Shaping a minibinder against L-rhamnose mutarotase

The surface we are concerned with is a mostly helical patch on L-rhamnose mutarotase from Photobacterium, where alanines, an isoleucine and a threonine lie among charged side chains. A 74-residue minibinder covered it with its first two helices. Every structure and outcome here was computed, and none was confirmed by experiment.

The target sequence: MKIFTKVLKINEHFNASEYIKAHQPENMWPENVAALAEIEVLDMELYLHDDTIIMTMITSDDFNHDIAMAKLATLPRQAEWEAYVAQFQGADKNQSAKDKWQPLERIYHFKTCQEFLN

The starting binder: SSYEEFARAAQRFYASTIRRLLELLEETDDPEERAEILELLVAAAGRLMEYSGDGGDEEYEELLDRVIEALEEQ

Folding the sequences together gives this model.
Amino acid sequence: MKIFTKVLKINEHFNASEYIKAHQPENMWPENVAALAEIEVLDMELYLHDDTIIMTMITSDDFNHDIAMAKLATLPRQAEWEAYVAQFQGADKNQSAKDKWQPLERIYHFKTCQEFLN
Amino acid sequence: SSYEEFARAAQRFYASTIRRLLELLEETDDPEERAEILELLVAAAGRLMEYSGDGGDEEYEELLDRVIEALEEQ
């Protein structure tokens, strides 16, 4: 499995209550859930802390992040989903989803340290 | 209108996708991955043209020409 961690910085226009509501199971768009599964996302979690949203994404071993994200964009209603959630994120109208979500720098990896010592 | 605002957002969304796919194509040597990128370029270009019908054609014409060139090079 591969793990990706990204962050989205929120601003004064962020509508936290609507953003959280949009991601509840009873409100979540089935097309987005299906699209994530289609590109081999195995699990995804969002966390809100202070002025940031943290995403963790678990994928298959052969997941090519950039190709998969481009594929996601072509699946049913994904442009509509992005426009819908952008209302609550306070995003610049000219900012793409890729530009909103930034990868986090991994500064420690236990398994790599174990392998180095062996 | 709300549809017009959505259509412009969709155009930006698919244009950004196309630009990224063209970059990936330049960075990718694996034939299977290249074939997938080209397939996605066709899909994304189709979506862009769908949302560009009434007034956006000229704005994205150069980008769509780049897609056609990429397809013809294969």

A script chose the changes, and each candidate was built on and compared with the working design, meaning the best so far. Changes always refer to the binder.

The first candidate combined A10D, F13W, Y14L and L40N. On helix 1, Ala10 had grazed the target's Ala79, Phe13 had covered its Ala73, Gln78, Ala79 and Glu82, and Tyr14 had met Ala79 and hydrogen-bonded to Ala73's backbone. On helix 2, Leu40 had rested against target Lys71. Should these changes be adopted, the prediction ran, the target would be held far more weakly. No reliable binding arrangement emerged, so the contacts offered no explanation.

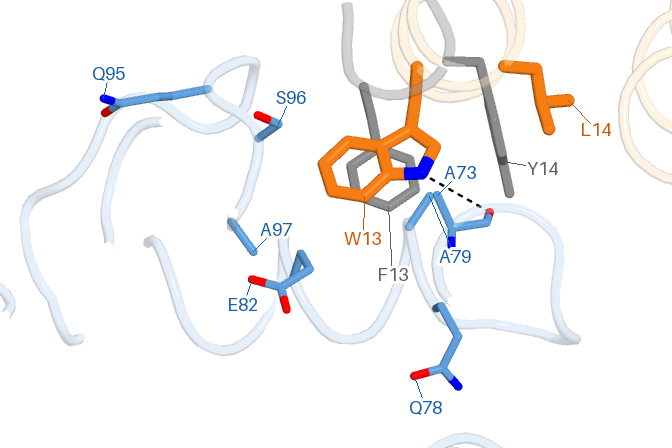
F13W and Y14L near target Ala73, Gln78, Ala79 and Glu82, with old side chains gray, new ones orange and target residues blue. The close-ups each come from a single predicted structure, whose polar contacts are dashed; the text follows the consensus of the predictions, so the two can differ.

Next came F13S, L21I, E33Q and A43V. Phe13 had covered the patch around target Ala79, Leu21 had met target Ala70, Glu33 had hydrogen-bonded to target Asn64 and touched its Ile67, and Ala43 had met target Thr74. If these were engineered in, the target was expected to find the binder a much unchanged partner. Ser13 and Ile21 barely reached it, while Gln33 and Val43 kept their packing. Leu40 gained target Ala70, so gains may have offset losses.

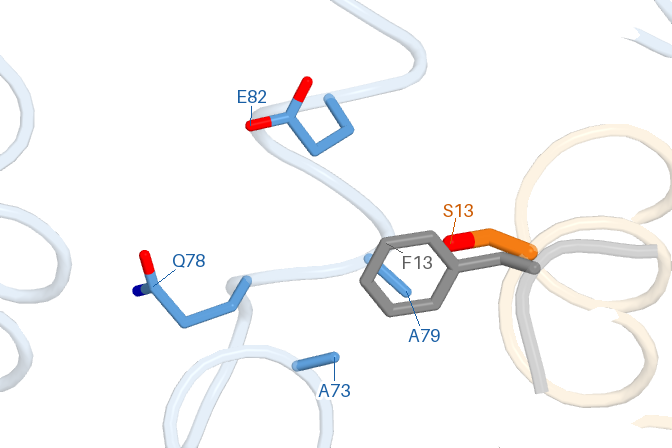
F13S beside target Ala73, Gln78, Ala79 and Glu82.

F6M replaced a helix 1 ring that had lain against target Glu80 and Ala83. When it was applied, modelled binding persisted about unchanged. Met6 kept only the contact with Glu80, which suggested that the ring's reach to Ala83 was dispensable.

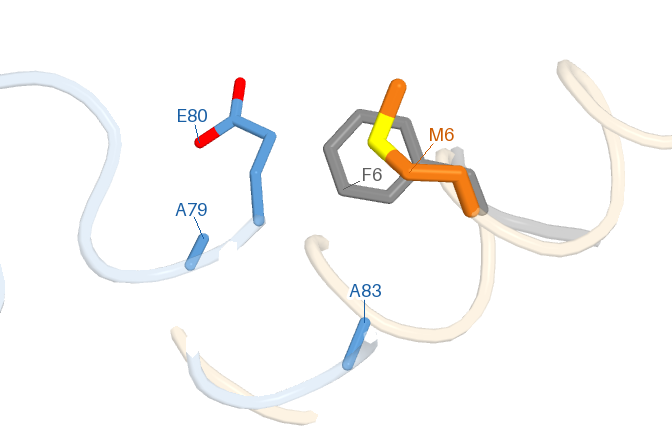
F6M beside target Ala79, Glu80 and Ala83.

Another candidate carried F13A, R20D, R47K and G55N. Phe13 had sat over target Ala79 and its neighbours, Arg20 had formed a salt bridge with target Asp66, and Arg47 had hydrogen-bonded to the backbone of target Thr74. Gly55, on helix 3, had made no lasting contact. Predicted affinity for this variant went down. Ala13 retained only target Ala79, and the salt bridge and Thr74 bond disappeared. Any of those losses could have contributed.

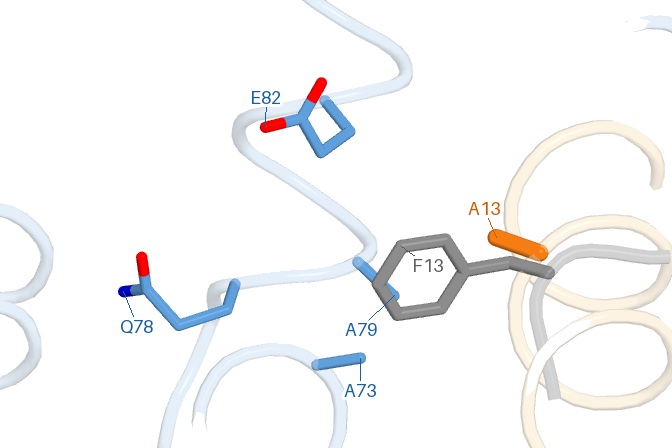
F13A beside target Ala73, Gln78, Ala79 and Glu82.

A43K put a long, charged side chain on helix 2, where alanine had touched target Thr74. Introduced into the binder, it gave a computed affinity that was roughly conserved. Lys43 still leaned on that threonine, perhaps using its hydrocarbon stem while its charge stayed in water. The starting binder remained the working design.

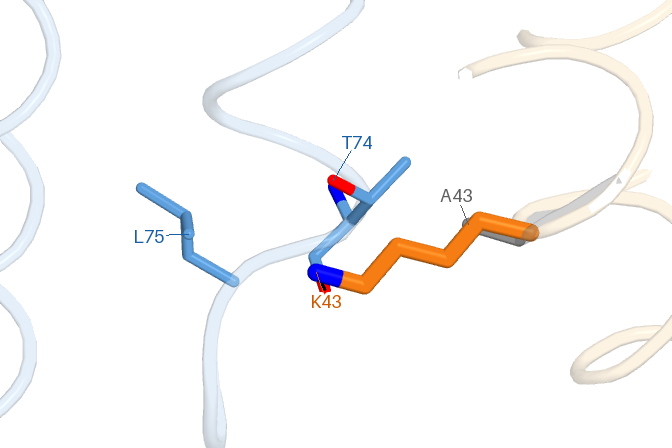
A43K beside target Thr74 and Leu75.

Then came A9M, A10I, L24M and E33N. Ala9 had lacked a steady partner, Ala10 had grazed target Ala79, Leu24 had met target Asp66 and Ile67, and Glu33 had engaged target Asn64 and Ile67. Should this set be adopted, the target was predicted to be held more tightly. Met9 now reached target Ala83, and Ile10 settled against target Ala79 and Glu80. Met24 kept leucine's partners, while Asn33 kept only Ile67. Larger nonpolar side chains plausibly filled space the alanines had left, though no single change could be credited. All four entered the working design.

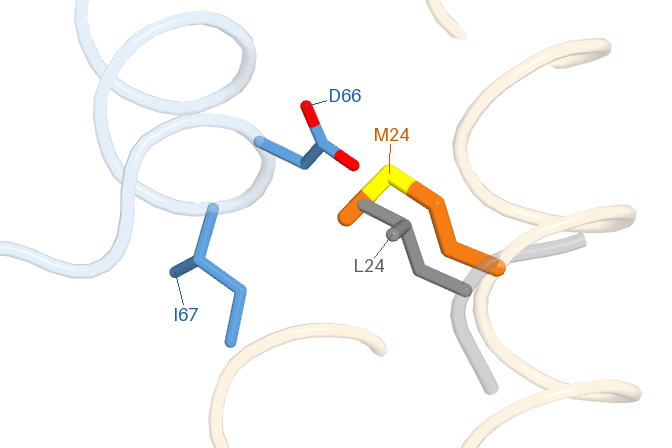
L24M beside target Asp66 and Ile67.

I10T altered the new isoleucine lying against target Ala79 and Glu80. If it was engineered in, the target was expected to find the binder a far looser partner. Thr10 touched the same residues, so the contacts did not explain the drop. Threonine is branched like isoleucine but smaller and polar, and partly burying its hydroxyl may have been costly.

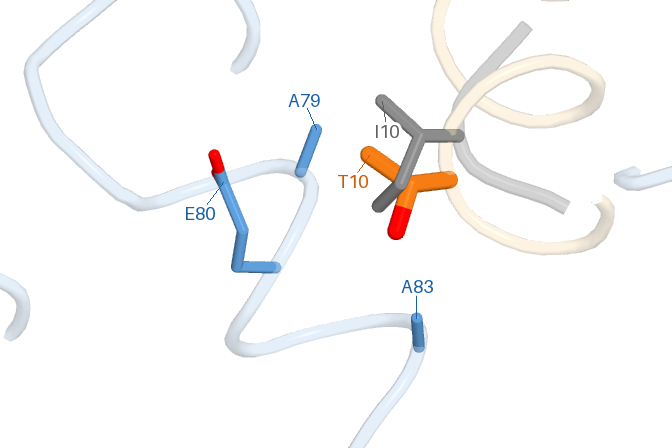
I10T beside target Ala79, Glu80 and Ala83.

F13W, M24N, E36M and L40K spanned both helices. Phe13 had touched target Ala73, Ala79 and Glu82, Met24 target Asp66 and Ile67, Glu36 that same Ile67, and Leu40 target Ala70 and Lys71. When these were applied, modelled binding weakened sharply. The binder could not be placed with confidence. Tryptophan may have been too bulky, or Lys40 repelled by target Lys71.

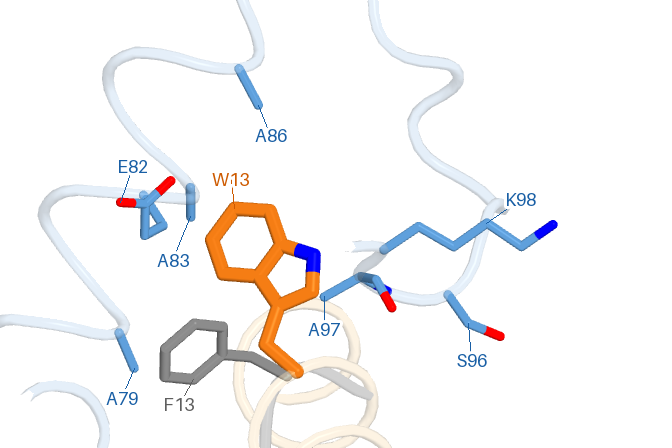
F13W laid onto the earlier design's pose, near target Ala79, Glu82, Ala83 and Ala86.

The next candidate held R12K, N33K, E36D and L40T. Arg12 had hydrogen-bonded to the backbone of target Lys93 and touched its Asn94, Asn33 and Glu36 had met target Ile67, and Leu40 had covered target Ala70 and Lys71. Predicted affinity went down steeply. Lys12 lost arginine's contacts and Asp36 only brushed target Ile67, while Lys33 and Thr40 kept their partners. Shorter, polar side chains on helix 2 may have covered the target less well.

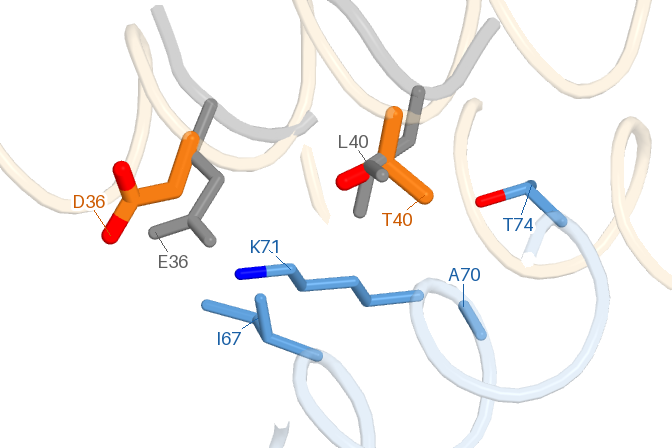
L40T and E36D beside target Ile67, Ala70, Lys71 and Thr74.

A44K replaced a helix 2 alanine that had just grazed target Thr74. Introduced into the binder, it gave a predicted affinity that was severely compromised, with no dependable complex. Lysine had been tolerated next door at 43, so position 44 probably faced a tighter space, unsuited to bulk or charge.

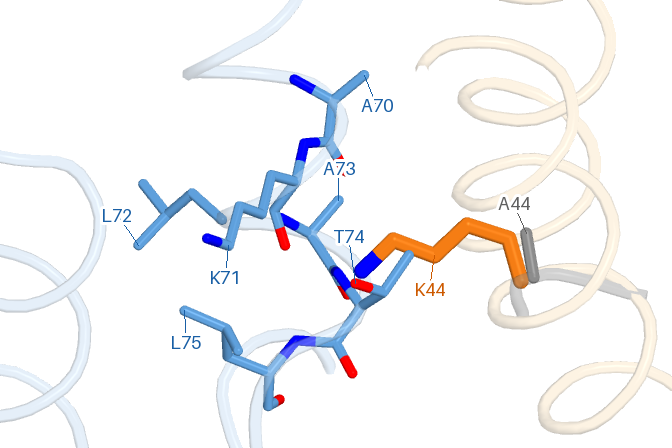
A44K laid onto the earlier design's pose, near target Ala70 through Leu75.

T17S removed a methyl group from the helix 1 threonine resting on target Ala73. Should it be adopted, the calculation said, the target would be held much more weakly. Ser17 scarcely reached that alanine, and the binder's Arg12 lost target Asn94. The methyl likely supplied a close fit against a side chain too short to close the gap itself.

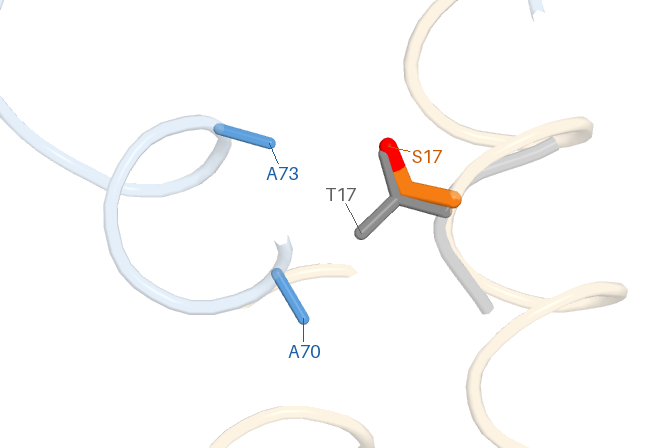
T17S beside target Ala70 and Ala73.

I10F, R12H, Y14R and L40I came together. Ile10 had met target Ala79 and Glu80, Arg12 target Lys93 and Asn94, Tyr14 target Ala79, and Leu40 target Ala70 and Lys71. If these were built in, the target was predicted to find a far looser partner. No trustworthy arrangement was found, so crowding or charge near target Ala79 remained only a guess.

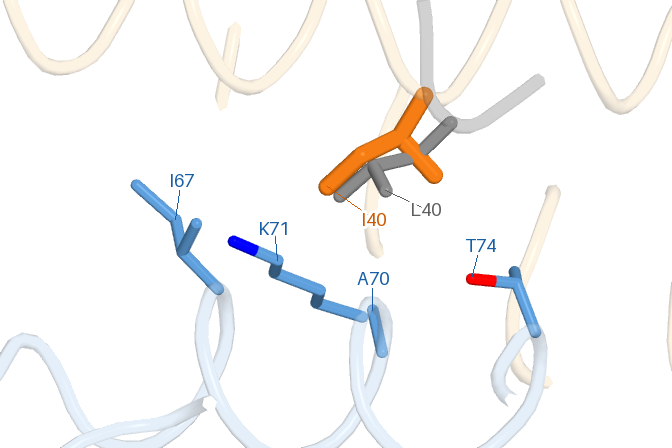
L40I beside target Ile67, Ala70, Lys71 and Thr74.

E5I, M9Q, R12A and Y14I all fell on helix 1. Glu5 had grazed target Lys93, Met9 had met target Ala83, Arg12 target Lys93 and Asn94, and Tyr14 target Ala79. When they were applied, computed binding persisted at about the same strength. Ile5 and Ala12 made no stable contact, Gln9 brushed target Ala83 and Gln87, and Ile14 kept target Ala79. New contacts, including a hydrogen bond from the binder's Arg47 to the backbone of target Leu75, may have compensated. The changes were not kept.

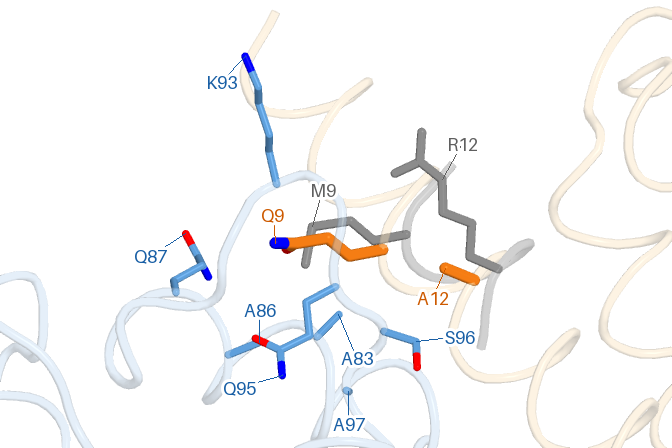
M9Q and R12A near target Ala83, Ala86, Gln87 and Lys93.

A43I returned to the helix 2 alanine against target Thr74. Predicted affinity for this variant went up. Ile43 had the same partner, and the binder's Arg12 lost target Asn94, so no new pairing explained the gain. Isoleucine may have covered the threonine's methyl group more fully than alanine or valine, and more snugly than flexible lysine. It joined the working design.

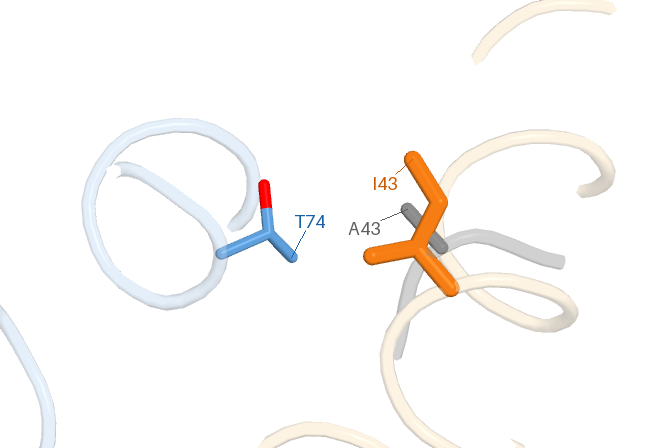
A43I beside target Thr74.

Y14W, S16I, L40R and Y51M followed. Tyr14 had touched target Ala79, Ser16 had lacked a regular partner, Leu40 had covered target Ala70 and Lys71, and Tyr51 had hydrogen-bonded to target Glu80. Introduced together, they gave a modelled affinity that was badly compromised, and the binder's placement became uncertain. Possible causes included arginine's charge near target Lys71 and the loss of Tyr51's hydroxyl.

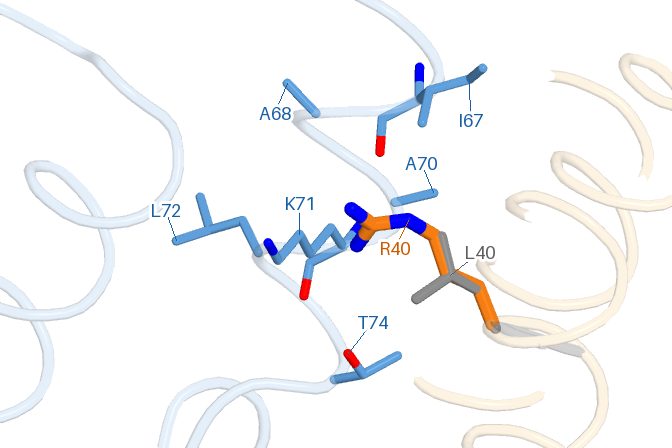
L40R laid onto the earlier design's pose, near target Ile67, Ala70, Lys71 and Thr74.

Another candidate combined L21F, N33I, E36Y and L40M. Leu21 had met target Ala70, Asn33 and Glu36 target Ile67, and Leu40 target Ala70 and Lys71. Should these be adopted, the target was expected to be held far more weakly. No convincing complex was available to inspect, but the added rings may have overfilled the space around target Ile67 and Ala70.

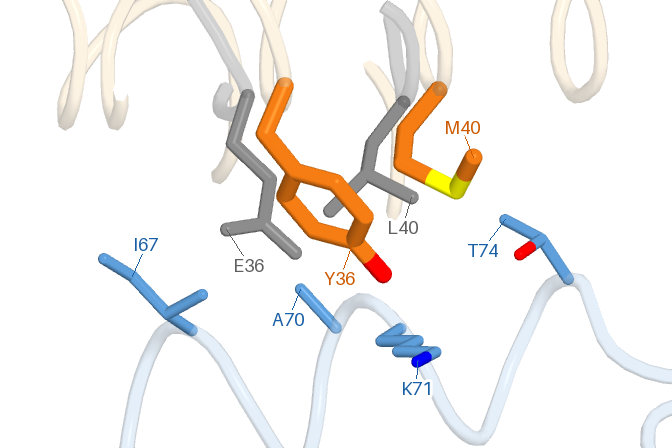
L40M and E36Y beside target Ile67, Ala70, Lys71 and Thr74.

M24Q placed an amide on helix 1, where methionine had lain across target Asp66 and Ile67. If it was engineered in, the target was predicted to find a much looser partner. Gln24 kept Asp66 but lost Ile67. Both leucine and methionine had reached that isoleucine, which suggested a need for nonpolar packing there.

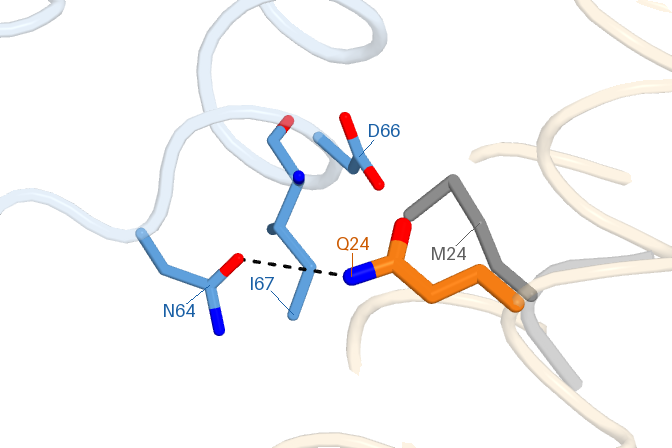
M24Q beside target Asn64, Asp66 and Ile67.

F13L exchanged the helix 1 ring over target Ala73, Gln78, Ala79 and Glu82 for a smaller hydrophobic group. When it was applied, predicted binding persisted essentially unchanged. Leu13 met target Ala79, Glu82 and Ala83, apparently a fair trade, and the working design kept phenylalanine.

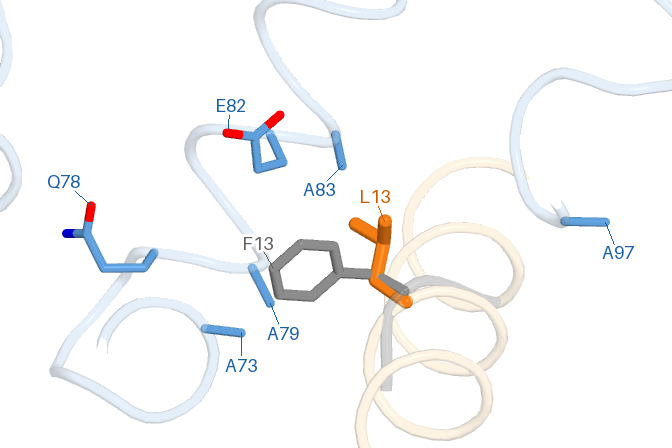
F13L beside target Ala73, Gln78, Ala79, Glu82 and Ala83.

The best design overall thus carried A9M, A10I, L24M, E33N and A43I. Its interface was modelled with confidence, and it was predicted to bind far better than the start.

Its sequence: SSYEEFARMIQRFYASTIRRLLEMLEETDDPENRAEILELLVIAAGRLMEYSGDGGDEEYEELLDRVIEALEEQ

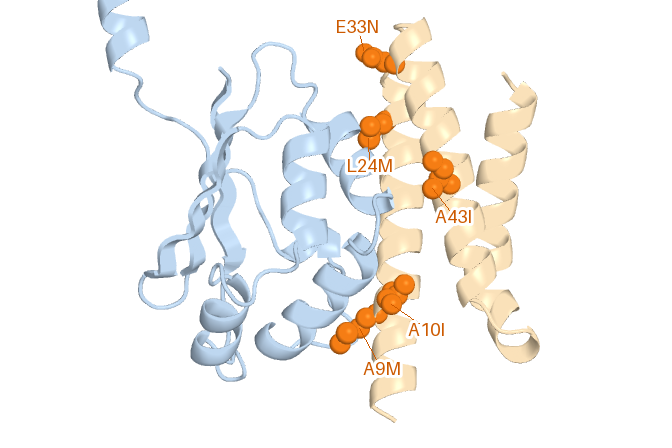
The whole final complex, with the target pale blue, the binder pale orange and side chains that differ from the start as orange spheres.

So what did this target want from a binder? The predictions favored closely fitted nonpolar contact. Single changes gave the clearest evidence: isoleucine at binder position 10 against target Ala79 and Glu80, threonine at 17 against target Ala73, methionine at 24 against target Ile67, and isoleucine at 43 against target Thr74. Positions 6 and 13 accepted methionine and leucine, respectively, in place of their rings.

Less certainly, the predictions favored keeping the binder's Leu40 over target Ala70 and Lys71. Every candidate that replaced it fared far worse, though each carried other changes too. The same caution applied to the polar links from binder Arg20, Arg47 and Tyr51 to target Asp66, Thr74 and Glu80, respectively.

The things to avoid, by these predictions, were polar replacements at binder positions 10 and 24, trimming position 17, and lysine in place of the small alanine at 44. Tryptophan at 13 or 14 was also suspect. Added bulk seemed to help only where it was nonpolar and had room to sit.